Scientist: The target is a DUF3224 domain-containing protein from Planctomycetota, possibly just one domain of it.

Target sequence: MRIQCEGWWQQEFLGKQAMEPLSLDFRDGAISGSGRDVVGPFTMTGMIREGSVAIDKQYVGQHSARYLGQFDGEGSMQGTWHIGTMTGPWMIYLRGKNAAGADVADVRIVGE

Starting nanobody, numbered sequentially along the chain: EVQLVESGGGLVQAGGSLRLSCVASGIIDDSILRAWYRQPPGNERDWVATIFIGTPAYADSVKGRFTVSRDNAKNTLYLQMNSLEPEDTATYYCWDDDAKIWGQGTLVTVSS

A model of the two together, with the target as the first chain:
Amino acid sequence: MRIQCEGWWQQEFLGKQAMEPLSLDFRDGAISGSGRDVVGPFTMTGMIREGSVAIDKQYVGQHSARYLGQFDGEGSMQGTWHIGTMTGPWMIYLRGKNAAGADVADVRIVGE
Amino acid sequence: EVQLVESGGGLVQAGGSLRLSCVASGIIDDSILRAWYRQPPGNERDWVATIFIGTPAYADSVKGRFTVSRDNAKNTLYLQMNSLEPEDTATYYCWDDDAKIWGQGTLVTVSS
Repeated sequence: MRIQCEGWWQQEFLGKQAMEPLSLDFRDGAISGSGRDVVGPFTMTGMIREGSVAIDKQYVGQHSARYLGQFDGEGSMQGTWHIGTMTGPWMIYLRGKNAAGADVADVRIVGE
Repeated sequence: EVQLVESGGGLVQAGGSLRLSCVASGIIDDSILRAWYRQPPGNERDWVATIFIGTPAYADSVKGRFTVSRDNAKNTLYLQMNSLEPEDTATYYCWDDDAKIWGQGTLVTVSS
């Protein structure tokens, strides 16, 4: 199930930075997708398991970040990103719309 | 470990320009965050600019006048300072967040 998401991450000096666009596909607990932010284009690959979220965010041709957090069962994921010892918060909101802009009836199934 | 050495400071008239350099030694090609700070005479060390995975951020007092950049092939961080003001007079320090180290500083004096 592919979802157009809204998301942000925060770093002490850069402040809050949006991930736009952000498109994630959820399948059998697996997460895959892509997006763009102020650093550049990236891919995401990860998993949701029993509410726990782990995502590898790979900036194309650059560093990667590990996103660790929780899915709330209601359409939000949040936690901390990590690059080495550097860390900060992130949030991804599953808007409940598919690629055609139609509402997705139940985003809770992405955690199952 | 990593050492940082700043250079390029000196005496300049108001409205002038200077380019500071910070050469790093050791294994540092994947350093995530580098920054410039400055310490005005008799004052605390203040943040000036940061580069985070190639993305710059600036203190409000220097936006539009200063540019931080980095050359990974030379392991060098730069600060281009334009439209200098007497309030920019300070010792300028380079910071590497991975190694948690400061350089020794370079003095910039802006005369009116």

Colleague: All structures and binding effects here come from computation, not measurement.

Scientist: What does D30->N + S31->P do in the nanobody's CDR1?

Colleague: It is predicted to improve binding. D30 makes only a backbone hydrogen bond to the target's H63. N30 keeps it, adds another hydrogen bond and rests against that histidine. P31 grazes H63, whereas serine had no steady contact. The amide may be a better partner, and proline may stiffen the loop, but their effects can't be separated. This variant becomes the parent.

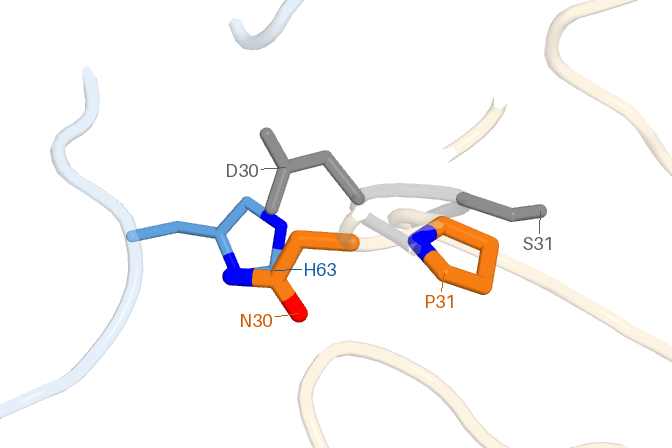
D30->N + S31->P beside target H63, with old side chains gray, new ones orange and target residues blue. The close-ups each come from a single predicted structure, whose polar contacts are dashed; a bond that most other predictions lack is treated as absent in the text.

Scientist: And I53->T + T55->V in CDR2?

Colleague: Predicted binding is essentially unchanged, so the parent stays. T53 keeps isoleucine's contacts with target V39 and H63 but loses Q62. V55 adds target V39 to threonine's L14 and V38, while the binder's N30 loses its extra hold on H63. Gains and losses may cancel.

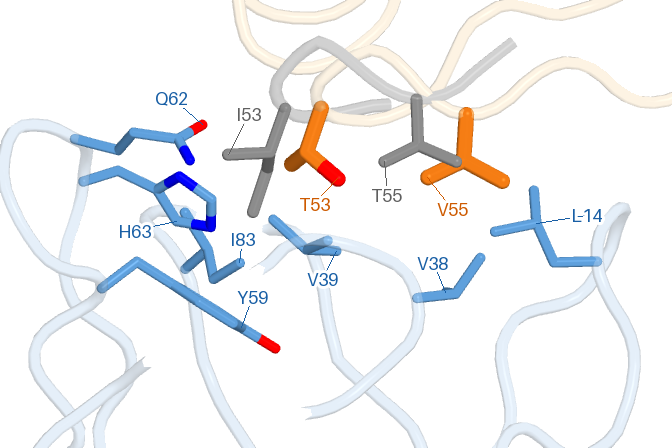
I53->T + T55->V near target L14, V38, V39, Q62 and H63.

Scientist: What about I32->S + L33->F in CDR1?

Colleague: That is expected to hurt badly. In the parent, I32 lies against target I83 and M86, and L33 against F13 and M86. The variant has no reliable binding pose, so I can only infer that serine gives up nonpolar contact, phenylalanine crowds its neighbours, or both.

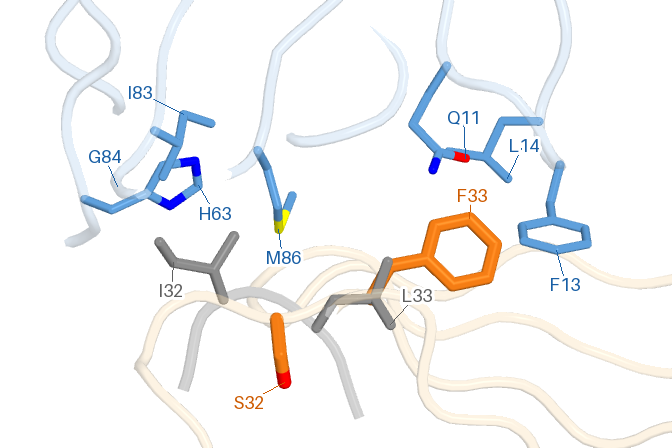
I32->S + L33->F near target F13, I83 and M86.

Scientist: How does F52->W + T55->I fare in CDR2?

Colleague: Predicted affinity is far lower. The parent's F52 nestles among target W9, Q11, L14, W81 and M86, while T55 meets L14 and V38. Both replacements are larger and may not fit, but without a trustworthy complex I can't blame either one.

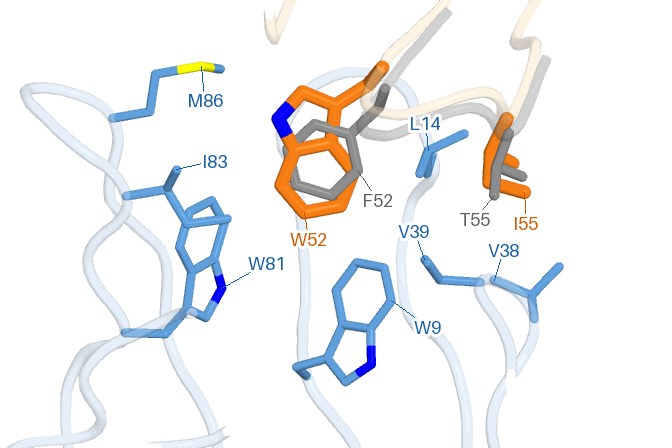
F52->W + T55->I among target W9, L14, V38, W81 and M86.

Scientist: Suppose the only mutation is T55->D.

Colleague: It is predicted to impair binding severely, and no convincing pose emerges. Threonine offers a methyl group to the target's L14 and V38. Aspartate would put a charge against those hydrocarbon side chains, probably shedding water with nothing to compensate.

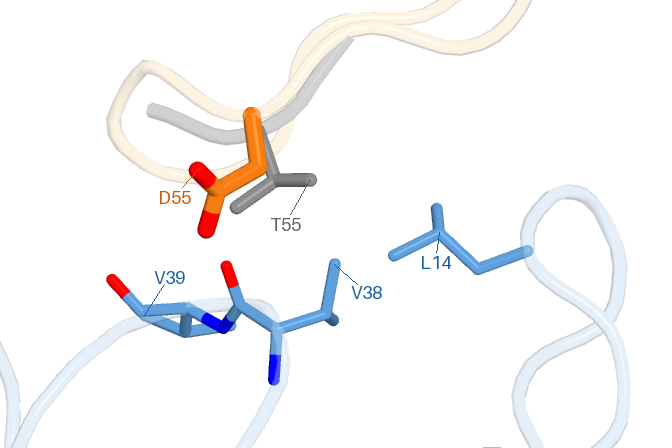
T55->D laid onto the parent's pose, by target L14, V38 and V39.

Scientist: And the same residue in CDR1, I32->D?

Colleague: Predicted binding is greatly reduced here too, with the nanobody's placement uncertain. Isoleucine covers the target's I83 and M86, and a short carboxylate is a poor substitute on that greasy surface. Since this is a lone mutation, it suggests position 32 needs nonpolar character.

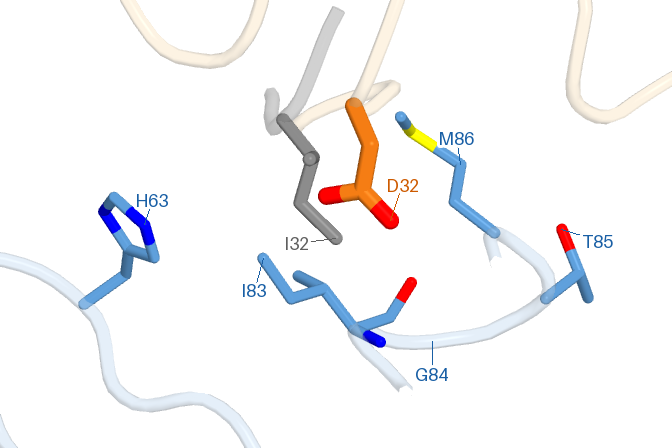
I32->D near target H63, I83 and M86.

Scientist: What happens with T50->Y + I53->T in CDR2?

Colleague: The pair is expected to hurt a great deal, leaving no dependable pose. The parent's T50 touches target F13, and I53 touches V39, Q62 and H63. Threonine at 53 was tolerated alongside V55, so I suspect tyrosine is too bulky beside F13, though it isn't tested alone.

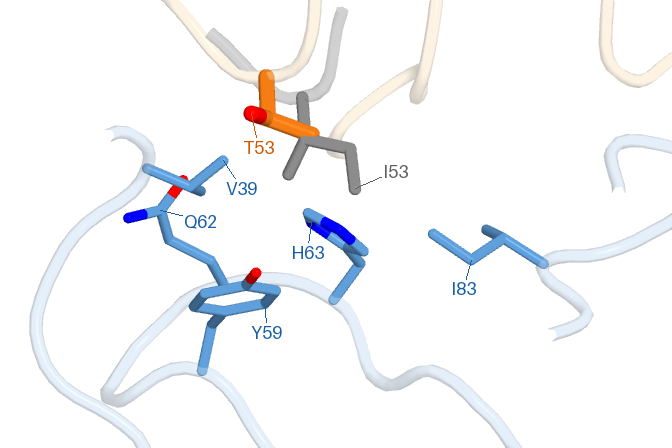
I53->T, one mutation of the pair, near target V39, Q62 and H63.

Scientist: Back in CDR1, what of I32->F + L33->V?

Colleague: They are predicted to diminish binding sharply, and the complex can't be modelled with confidence. Both stay hydrophobic, so shape may be the trouble. A ring at 32 could crowd target I83 and M86, while a shorter residue at 33 could fall short of F13 and M86.

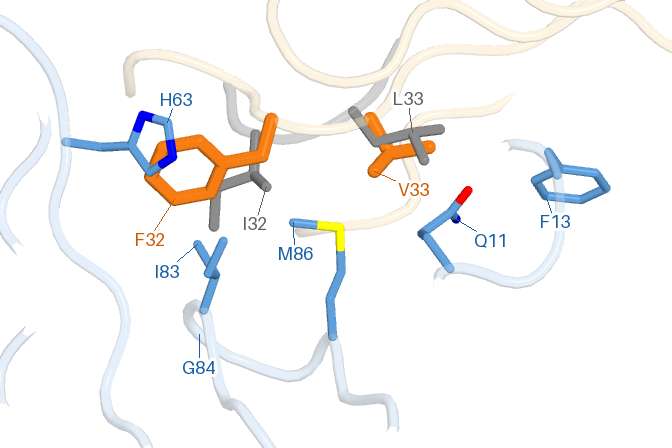
I32->F + L33->V near target F13, I83 and M86.

Scientist: How about I32->Q with the CDR2 mutation A57->W?

Colleague: Predicted affinity is much lower, with no settled arrangement to inspect. Glutamine would bring a polar amide to the target's I83 and M86. Tryptophan would need far more room than alanine takes up against target F13 and L14. Either could be responsible.

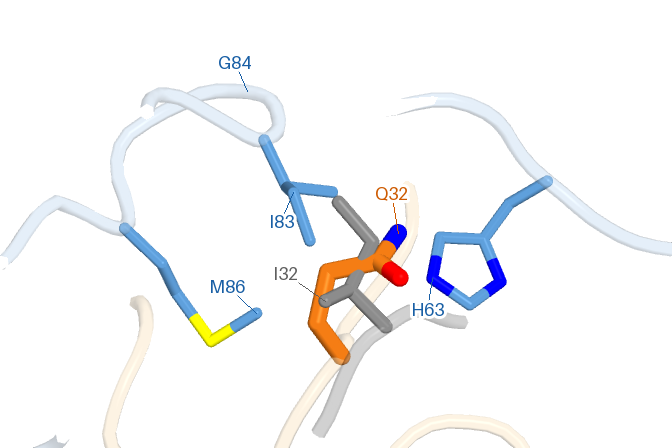
I32->Q, one mutation of the pair, near target H63, I83 and M86.

Scientist: What does F52->K do by itself?

Colleague: It is predicted to impair binding drastically, and no credible pose remains. The phenyl ring fills a largely nonpolar hollow that includes the target's W9, L14 and W81. Lysine can favor aromatic faces, but here it probably loses the ring's broad contact and buries a charge.

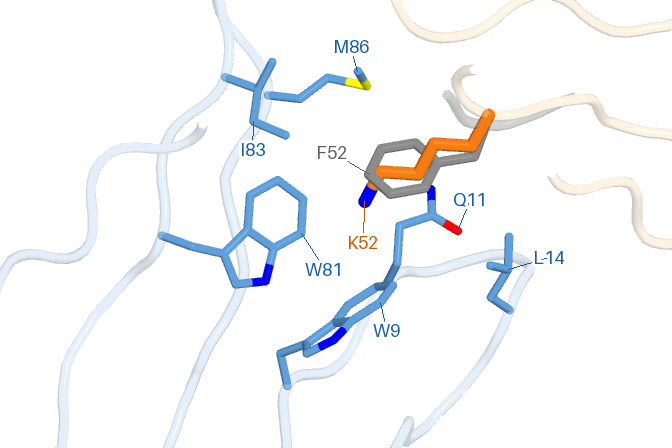
F52->K laid onto the parent's pose, among target W9, Q11, L14, W81 and M86.

Scientist: And I53->Y + T55->L?

Colleague: Predicted binding is heavily reduced. The parent's I53 fits against target V39, Q62 and H63, and T55 against L14 and V38. Enlarging both may hold CDR2 off that surface, although the variant's pose is too uncertain to show a clash.

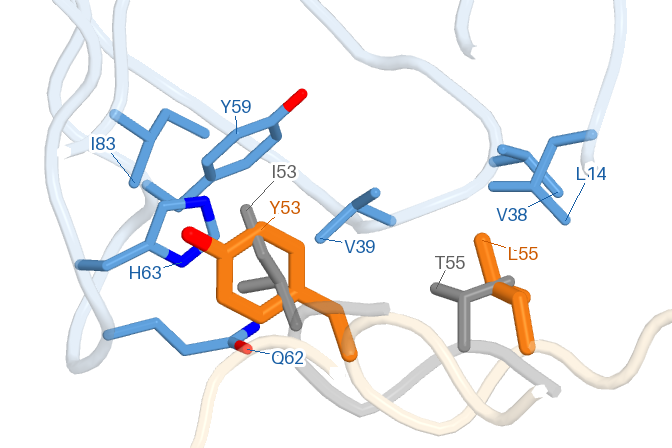
I53->Y + T55->L near target L14, V38, V39, Q62 and H63.

Scientist: What about T55->W together with D97->L in CDR3?

Colleague: That is expected to hurt greatly, again without a reliable complex. Tryptophan may overfill threonine's place by target L14 and V38. Leucine looks a reasonable partner for target M86, which D97 touches, but removing the acid could disturb CDR3. The two effects aren't separable.

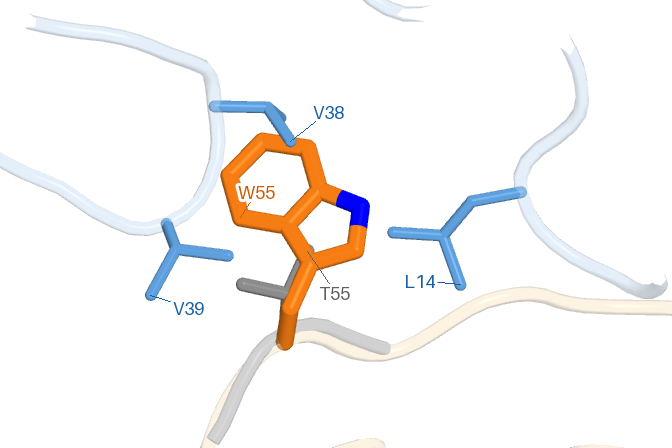
T55->W, one mutation of the pair, laid onto the parent's pose by target L14, V38 and V39.

Scientist: What comes of I53->L alone?

Colleague: It is predicted to boost binding strongly. L53 retains the target's V39 and H63, gives up Q62, and reaches Y59 and I83. Leucine is the same size as isoleucine but branches one carbon farther out, which seems to let it settle among more hydrophobic neighbours. This is the new parent.

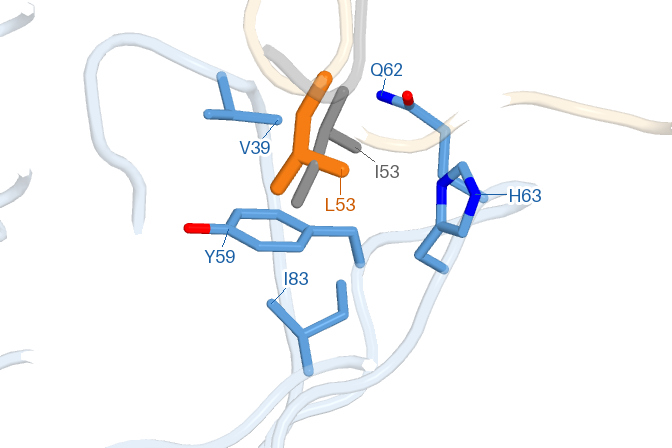
I53->L among target V39, Y59, Q62, H63 and I83.

Scientist: From there, N30->K + L53->R?

Colleague: Predicted affinity is far lower, and the pose becomes unreliable. Lysine lacks the amide that N30 presents to target H63. Arginine would push a long, charged side chain into leucine's place among target V39, Y59 and I83. Both are plausible causes.

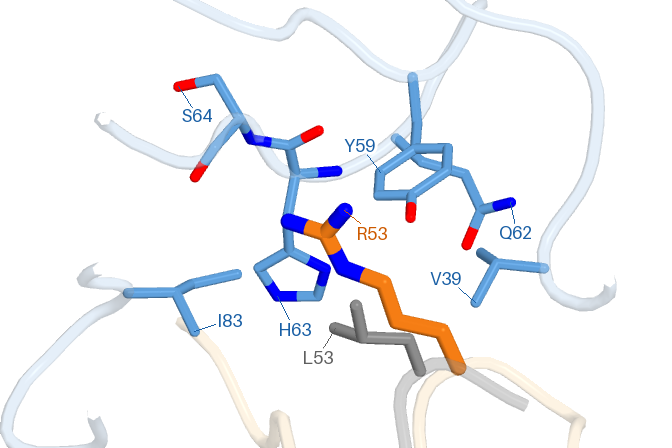
L53->R, one mutation of the pair, laid onto the parent's pose near target V39, Y59, H63 and I83.

Scientist: And P31->F + A57->S?

Colleague: They are predicted to diminish binding, so the parent stands. F31, like proline, only skims target H63, so the ring adds little. S57 keeps alanine's contact with target F13 but loses L14. A hydroxyl may suit that nonpolar spot less well, or the loop may miss proline's rigidity.

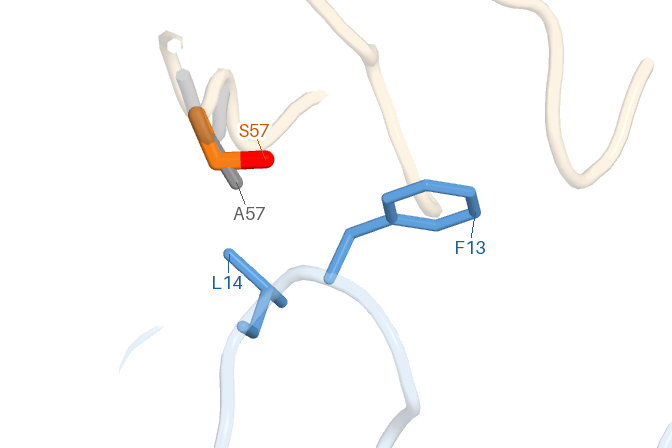
A57->S, one mutation of the pair, beside target F13 and L14.

Scientist: What does L33->H do?

Colleague: Predicted binding is about the same, and leucine is retained. Histidine meets the same target residues, F13 and M86. Elsewhere, the binder's I32 gains target H63 and its D98 gains M86, while its F52, L53 and A57 lose M86, Y59 and F13, respectively. Position 33 apparently tolerates a modest polar ring.

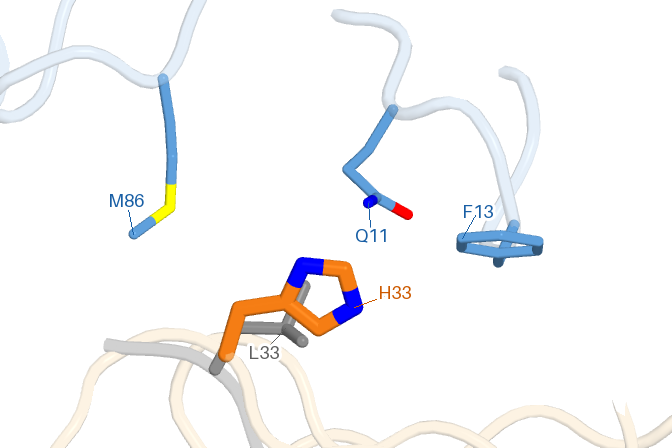
L33->H near target Q11, F13 and M86.

Scientist: How does L33->G + F52->M turn out?

Colleague: It is expected to hurt severely, with no well-defined complex. Glycine removes the side chain facing target F13 and M86. Methionine is nonpolar but lacks the flat ring that F52 sets among target W9, L14, W81 and I83. Either change could leave a gap.

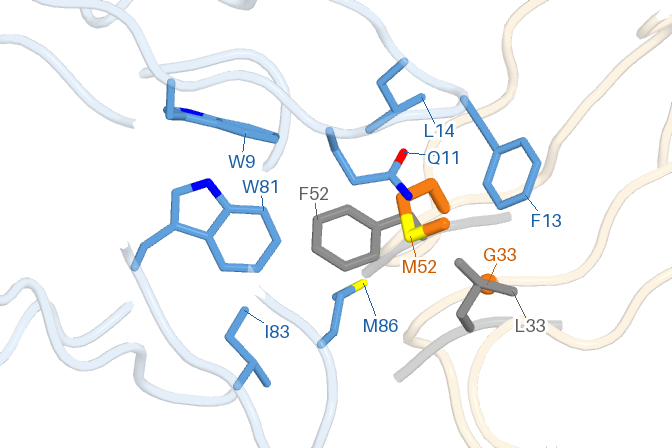
L33->G + F52->M among target W9, F13, L14, W81 and M86.

Scientist: And N30->T + F52->N?

Colleague: Predicted binding is greatly reduced, and the nanobody can't be placed confidently. Threonine may not reproduce N30's extra hydrogen bond to target H63. Asparagine at 52 is small and polar for the hollow by target W9 and W81. That echoes lysine there, though the mutation at 30 may contribute.

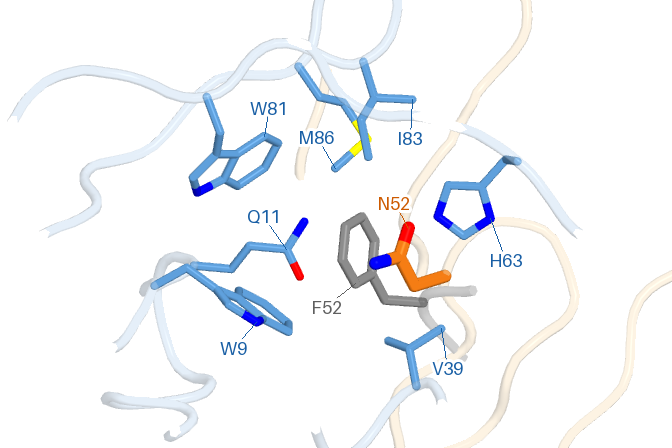
F52->N, one mutation of the pair, near target W9, Q11, W81 and M86.

Scientist: What about I32->V + D97->E?

Colleague: The pair is predicted to improve binding and is carried forward. In this parent I32 touches only target I83, whereas V32 meets H63, I83 and M86. E97 keeps aspartate's contact with M86, and the binder's F52 loses its own. The smaller valine may let CDR1 sit closer, but the longer glutamate could also contribute.

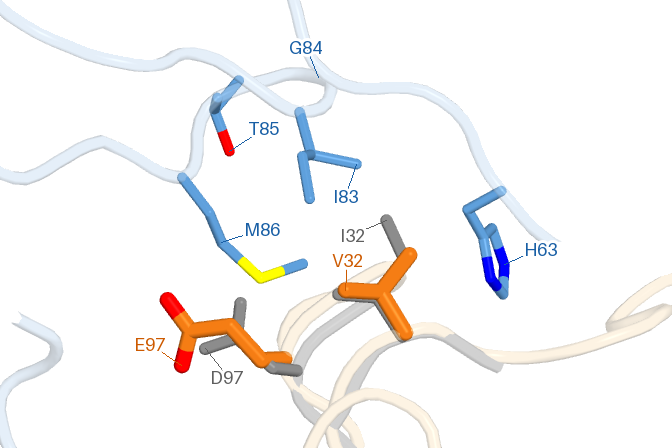
I32->V + D97->E near target H63, I83 and M86.

Scientist: Which design is best overall?

Colleague: That last variant, carrying D30->N + S31->P + I32->V + I53->L + D97->E. Its modelled interface is confident, and its predicted affinity is far higher than the starting nanobody's.

Final sequence: EVQLVESGGGLVQAGGSLRLSCVASGIIDNPVLRAWYRQPPGNERDWVATIFLGTPAYADSVKGRFTVSRDNAKNTLYLQMNSLEPEDTATYYCWDEDAKIWGQGTLVTVSS

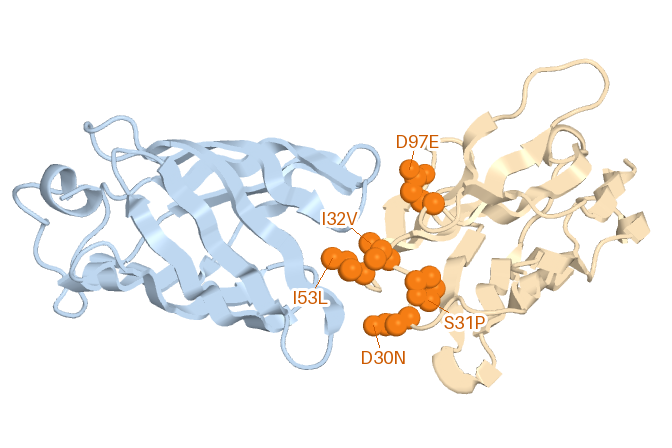
The final complex, with the target pale blue, the binder pale orange and side chains that differ from the start as orange spheres.

Scientist: So what does this target want from a binder?

Colleague: The predictions favor closely fitted, mostly nonpolar side chains in CDR1 and CDR2. The binder's F52 sits among target W9, Q11, L14 and W81, and no variant replacing it holds up. Leucine at 53, against target V39, Y59, H63 and I83, gives the clearest predicted gain. Position 32 suits a compact hydrophobic residue facing target I83 and M86, while N30, paired with P31, hydrogen-bonds to target H63.

Around that core, the binder's W47, T50 and A57 cover target F13, and its L33 and E97 meet M86. Histidine also serves at 33. Position 55 seems best kept small and uncharged, as threonine or perhaps valine, beside target L14 and V38.

The predictions argue most directly against aspartate at 32 or 55 and lysine at 52. They also discourage added bulk at 32, 50, 52, 53, 55 and 57, though that evidence comes only from paired mutations.